# Side-chain swaps in a nanobody against an MmcQ/YjbR family protein

The target was an MmcQ/YjbR family DNA-binding protein from Phyllobacteriaceae.

Target sequence: MMTEEDFRALALSMPQTVEDSHFDVADFRVGGHIFATFRTQDGRAVVKLSPEEQILFREQAEALFTPVPGSWGEKGWTMIALEKIEPDLLRQAMHLAWRSVAPRALL

Starting nanobody, numbered sequentially rather than by an antibody scheme: QVQLQESGGGLVQPGGSLRLSCAASGSTGIIFAMGWYRQAPGKQREPVAISYILFPDAYAEPVKGRFTISRDNAQNKVYLQMNSLKPEDTAVYYCWLLIMDDGRESWGQGTQVTVSS

Backbone model:
Amino acid sequence: MMTEEDFRALALSMPQTVEDSHFDVADFRVGGHIFATFRTQDGRAVVKLSPEEQILFREQAEALFTPVPGSWGEKGWTMIALEKIEPDLLRQAMHLAWRSVAPRALL
Amino acid sequence: QVQLQESGGGLVQPGGSLRLSCAASGSTGIIFAMGWYRQAPGKQREPVAISYILFPDAYAEPVKGRFTISRDNAQNKVYLQMNSLKPEDTAVYYCWLLIMDDGRESWGQGTQVTVSS
């Protein structure tokens, strides 16, 4: 079981990641690009996976990974069930999200 | 550059309605969030309603049930329907957006809403 604070700490552990917030939505960025977000009001945690990665994670644990409703979910933005997910699995998803937008010099 | 143009403010009696509009022009890219903040005299600017691409619309507690945000992604416009207006809603209302790809915020010049007898 992971909390909002655990999600935030994990996102910020990625190299050169910064957090910003607007209203009750936090976003986590590297090189200006958002790869993860969290909204406190409804507890929705979202990471940026590719459509292919989203499929693979859902095959492993469908209850933990739900596409965001609509076209953004089809593009790979995926809701994470923080209360159910294990730390190692979240770290894997978060790292892939960070890598998808990280500047090449950091890879 | 992104430019934001608000319209629709004015003077209205308590219980009345106004509809604010905001158009974004210029090179916006993908807009992660777009919405409205307000600032009353002597107070800090506060969020009112925000439309996000990844989350349901968000509303400040004092306006829930009275204000409705809507977004026209094709025209890069956002609207705020304000019903059942109260004197406490008197403020300058600012259009705001956040660009996904580079994290830039943009603000409009503001439009005055005055709710008075």
């Amino acid at each position: 079981m992971m909390t909002e604070e655990d999600f935030r700490a994990l996102a910020l552990s990625m190299p050169q990641t910064v957090e910003d917030s607007h209203f009750d939505v936090a976003d986590f960025r590297v090189g200006g690009h958002i790869f993860a977000t969290f909204r406190t009001q409804d507890g929705r945690a979202v990471v940026k996976l590719s459509p292919e990665e989203q499929i693979l994670f859902r095959e492993q644990a469908e209850a933990l990974f739900t596409p965001v409703p609509g076209s953004w979910g089809e593009k790979g933005w995926t809701m994470i069930a923080l209360e159910k997910i294990e730390p190692d699995l979240l770290r894997q998803a978060m790292h892939l999200a960070w890598r998808s937008v990280a500047p090449r010099a950091l890879l | 550059q992104v430019q934001l143009q608000e319209s629709g403010g004015g003077l209205v009696q308590p219980g009345g309605s106004l509809r604010l509009s905001c158009a974004a022009s210029g090179s916006t890219g993908i807009i992660f969030a777009m919405g409205w903040y307000r600032q009353a005299p002597g107070k800090q600017r506060e969020p009112v309603a925000i439309s996000y691409i990844l989350f349901p619309d968000a509303y400040a507690e004092p306006v829930k049930g009275r204000f409705t945000i809507s977004r026209d992604n094709a025209q890069n416009k956002v609207y705020l329907q304000m019903n059942s207006l109260k004197p406490e809603d008197t403020a300058v209302y600012y259009c705001w957006l956040l660009i996904m790809d580079d994290g830039r915020e943009s603000w409009g010049q503001g439009t005055q809403v005055t709710v008075s007898s």

All structures were predicted, and all outcomes computed at their interfaces rather than measured.

## Y to T at position 52

The binder's Y52, in CDR2, hydrogen-bonded to the backbone of target H22 and rested against V25. Swapping it for threonine was predicted to impair binding. The variant could not be placed reliably, leaving the cause uncertain.

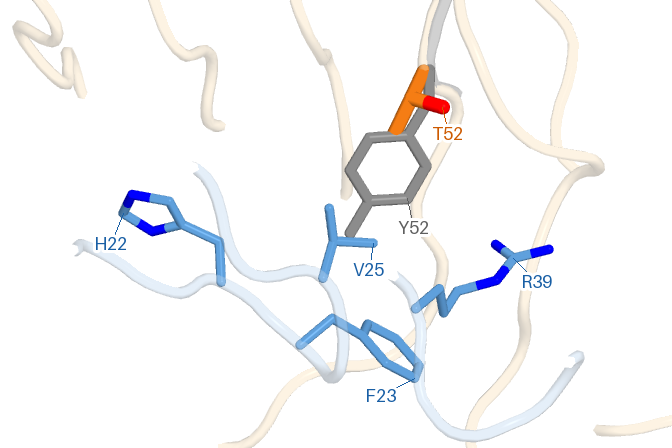
Y to T at position 52, with the old side chain gray, the new one orange, and target H22, F23, V25 and R39 blue. Only one of the repeated predictions is pictured each time, with dashes for its possible hydrogen bonds; some don't hold up in repeat predictions, and the text doesn't count them.

## I to M at position 30

Methionine replaced I30, a CDR1 residue lying against the target's helical W72. Predicted affinity was lower. No dependable pose emerged, although a compact, branched side chain may suit that tryptophan better than a flexible one.

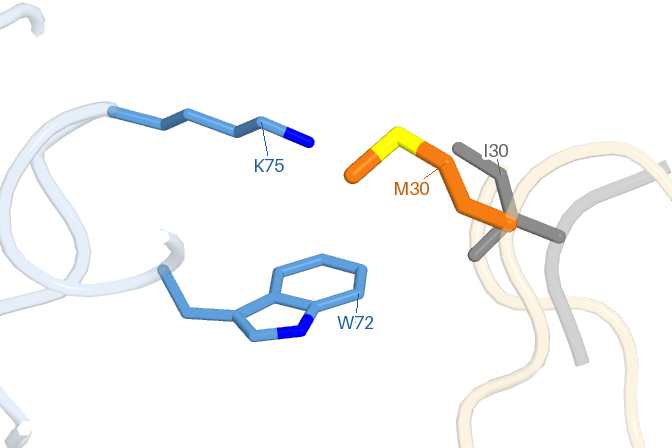
I to M at position 30, near target W72 and K75.

## Y to G at position 52

Glycine removed the binder side chain that reached target H22 and V25. The score was essentially unchanged, and the parent sequence stayed. G52 made no persistent contact, and binder F55 lost its packing against target T37, R44 and V46. The contacts did not explain this tolerance.

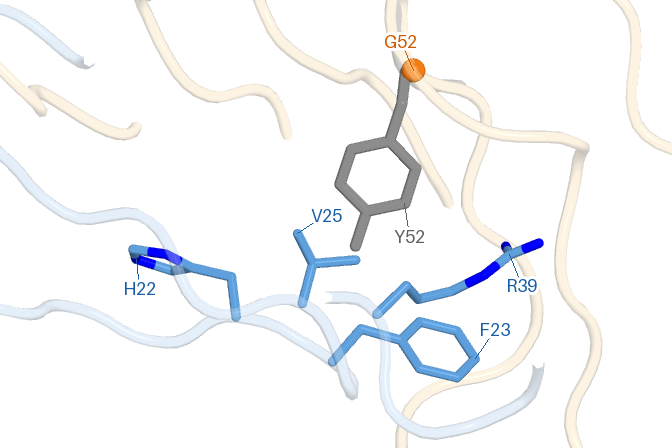
Y to G at position 52, with target H22, F23, V25 and R39.

## L to F at position 54

The binder's L54, in CDR2, touched target V68, W72 and W77 and made a backbone hydrogen bond to R44. The phenylalanine variant was inferior by the score. Without a trustworthy pose, no structural reason could be assigned.

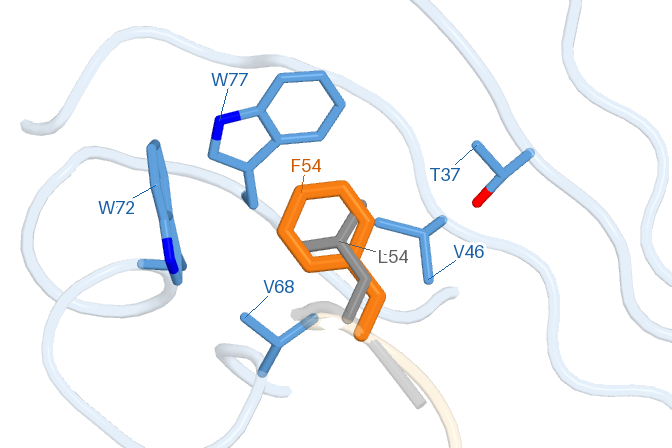
L to F at position 54, among target V68, W72 and W77.

## L to Y at position 54

The same leucine, beside the target's valine and tryptophans, next became tyrosine. Predicted affinity held about level, and leucine was retained. Y54 kept the backbone bond, packed against target V46, V68 and W77, and hydrogen-bonded to T37. That new bond may have offset losses, including the contact with target W72.

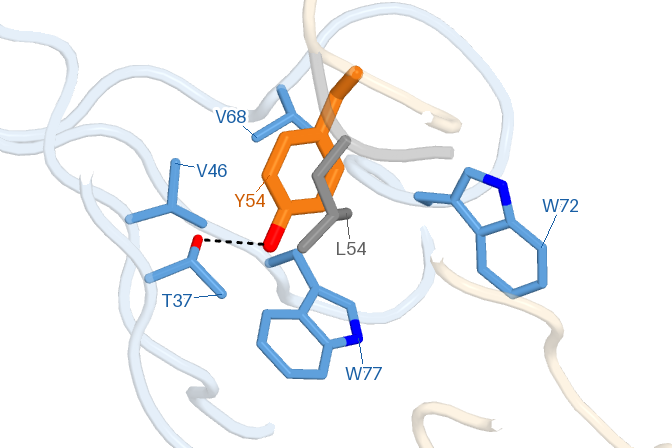
L to Y at position 54, with target T37, V46, V68, W72 and W77.

## D to T at position 102

Threonine replaced D102 in CDR3, which only grazed target R29 and G32. The variant scored much like the parent sequence and was set aside. T102 merely brushed target G32, suggesting that this side chain contributed little.

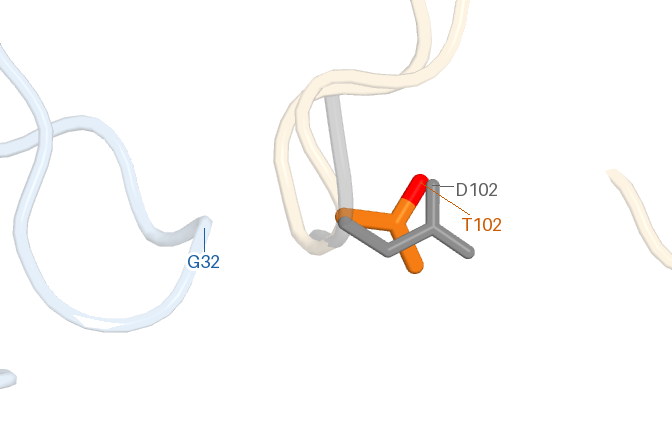
D to T at position 102, beside target G32.

## F to H at position 55

The binder's F55, in CDR2, sat against target V25, T37, F38, R39, R44 and V46. Histidine here was predicted to improve binding, and this variant became the parent sequence.

H55 preserved much of the packing and added a hydrogen bond to target T37. A smaller, polar ring probably suited a strand surface bearing threonine and arginines. Among other shifts, binder M100 gained a backbone-to-backbone bond with target I34 but lost contact with W72.

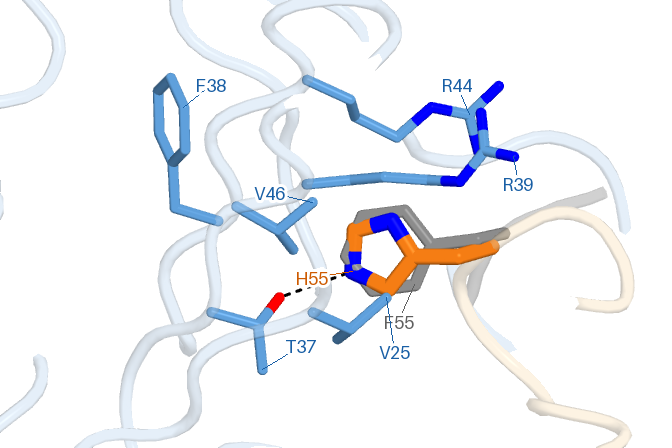
F to H at position 55, facing target V25, T37, R39 and R44.

## D to N at position 101

Asparagine removed the charge of binder D101, which made a backbone hydrogen bond to target H33. No appreciable change in binding was predicted, so aspartate stayed. The bond survived, implying that it did not need the charge.

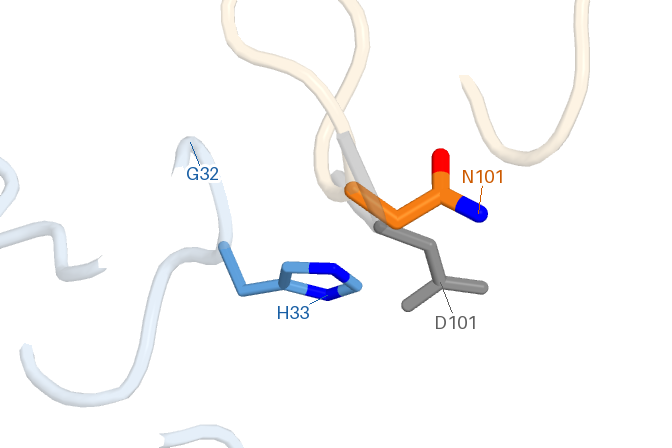
D to N at position 101, near target G32 and H33.

## D to G at position 101

The same CDR3 aspartate, bonded to target H33, was then swapped for glycine. By the score, this variant was inferior. The backbone bond persisted, so the contacts offered no explanation; added loop flexibility was one possible cost.

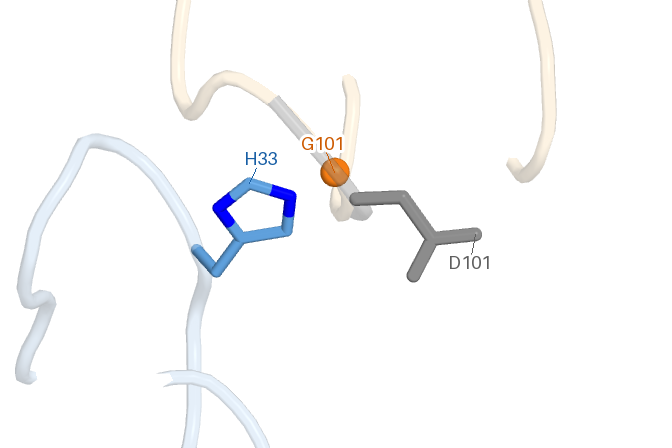
D to G at position 101, beside target H33.

## P to V at position 56

Valine replaced P56, which leaned on target R39 from CDR2. The swap lowered predicted affinity. V56 still touched that arginine, and binder M100 regained target W72, so the penalty perhaps came from losing proline's restraint on the loop.

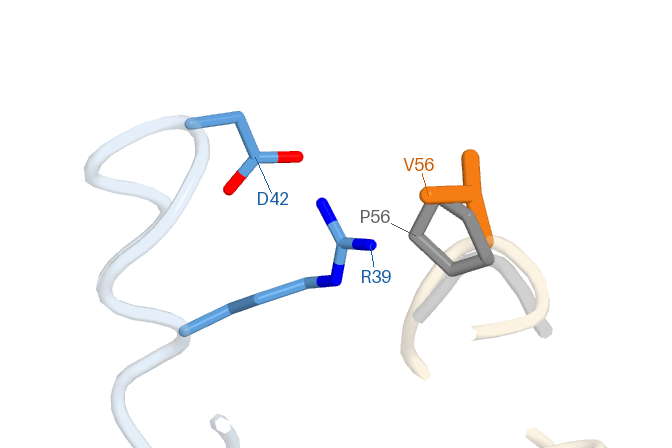
P to V at position 56, with target R39 and D42.

## D to W at position 57

The binder's D57 had only glancing contact with target R39. Introducing tryptophan was predicted to impair binding. W57 remained just as peripheral, while binder M100 lost its backbone bond with target I34. The bulky ring apparently added no useful packing and may have disturbed the fit elsewhere.

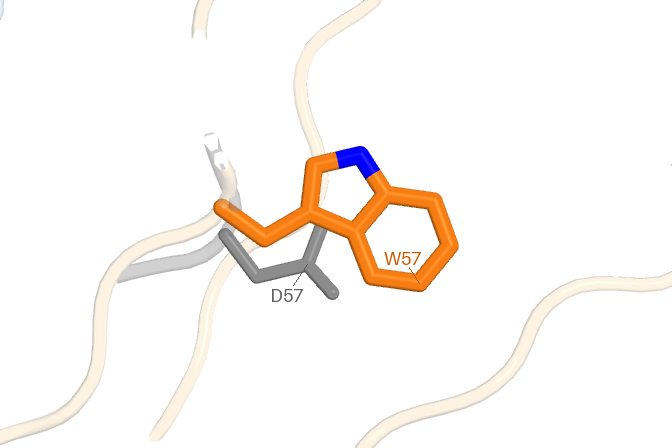
D to W at position 57, with no target residue near enough to draw.

## Y to F at position 52

Phenylalanine removed the hydroxyl of binder Y52, which still bonded to the backbone of target H22 and touched V25. The variant was superior by the score and became the parent sequence, carrying H55 with it.

F52 packed against both target residues, and binder P56 and D57 gained backbone hydrogen bonds to target R39. Freed from positioning a hydroxyl, the ring may have let CDR2 settle more favorably.

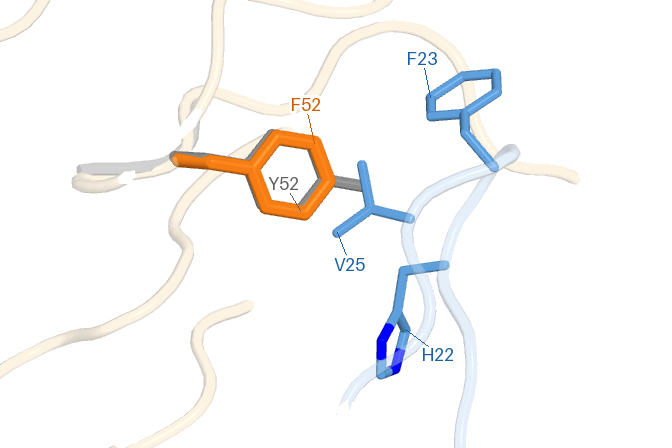
Y to F at position 52, against target H22, F23 and V25.

## M to Y at position 100

Tyrosine replaced M100 in CDR3, which touched target I34 and W77 and paired its backbone with that of I34. Predicted affinity fell. Y100 kept target W77 but exchanged I34 for packing and a hydrogen bond with K48. The flexible methionine probably accommodated the backbone pairing better than a rigid ring did.

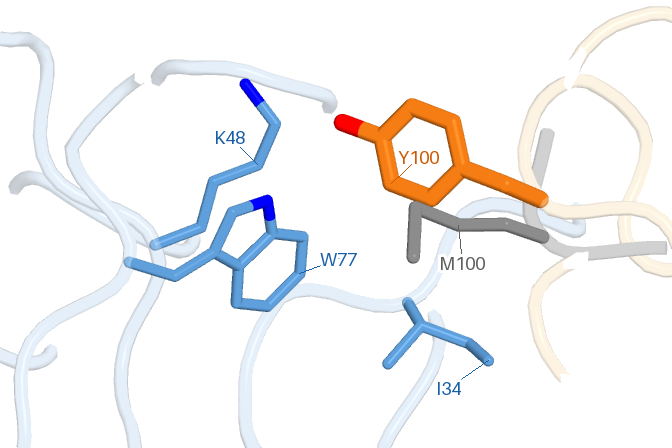
M to Y at position 100, among target I34, K48 and W77.

## G to P at position 103

The backbone of binder G103 hydrogen-bonded to target R29 and G32. With proline there, predicted affinity was higher, and the swap joined F52 and H55 in the parent sequence.

P103 packed against those residues instead. Binder I99 and M100 gained backbone bonds to target R29, and binder F32 reached target D27, although binder D101 lost its backbone bond to target H33. Proline plausibly held CDR3 in a shape that presented its backbone to the arginine.

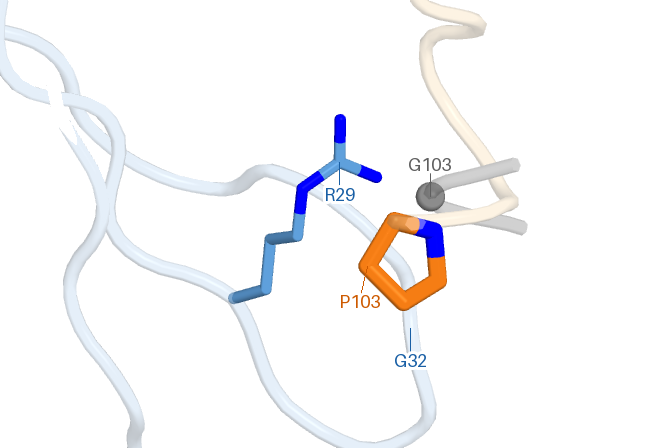
G to P at position 103, beside target R29 and G32.

## F to Y at position 32

Tyrosine added a hydroxyl to F32, the CDR1 ring contacting target D27, I34 and T37. The score hardly moved, and phenylalanine was kept. Y32 made the same contacts, suggesting that the ring did the work, while binder P56 lost its backbone bond to target R39.

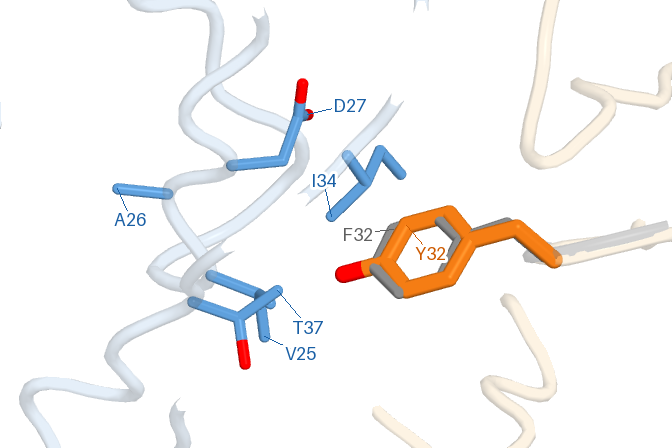
F to Y at position 32, with target D27, I34 and T37.

## L to F at position 98

Phenylalanine replaced L98 in CDR3, which lightly touched target H22, D27 and R29. This swap was predicted to impair binding severely, and leucine stayed. F98 pressed against target D20, H22 and R29; binder F32 gained target V25, and binder H55 lost target F38. The larger nonpolar ring may have crowded a polar patch, including the arginine that held the CDR3 backbone.

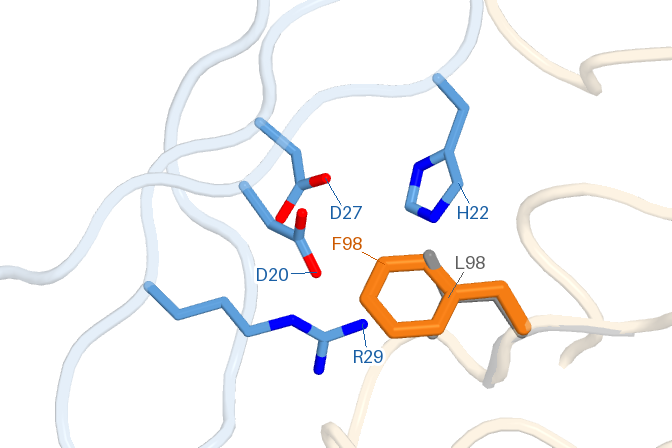
L to F at position 98, facing target D20, H22, D27 and R29.

## The resulting design

The best design combined F to H at position 55, Y to F at position 52 and G to P at position 103. It was far superior to the start by the score, and its interface was predicted with confidence.

Final sequence: QVQLQESGGGLVQPGGSLRLSCAASGSTGIIFAMGWYRQAPGKQREPVAISFILHPDAYAEPVKGRFTISRDNAQNKVYLQMNSLKPEDTAVYYCWLLIMDDPRESWGQGTQVTVSS

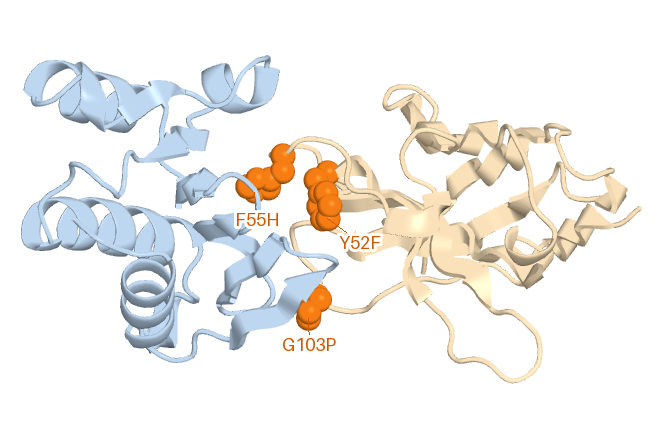
The final complex, with the target pale blue, the binder pale orange and the changed side chains as orange spheres.

In CDR2, the predictions favored a small polar ring at position 55 to bond with target T37, and phenylalanine at 52 against target H22 and V25, although glycine had matched tyrosine there. Leucine or tyrosine suited binder position 54 beside target W77. In CDR1, isoleucine at 30 suited target W72, and either tested aromatic ring served at 32. The binder's cover of target F23, including P47, I50 and A58, went untested.

Proline was preferred at binder positions 56 and 103, where the loops offered backbone bonds to target R39 and R29, and methionine at 100 preserved the pairing with target I34. The predictions argued against threonine at binder position 52, phenylalanine at 54, glycine at 101, and large aromatics at 57, 100 and especially 98.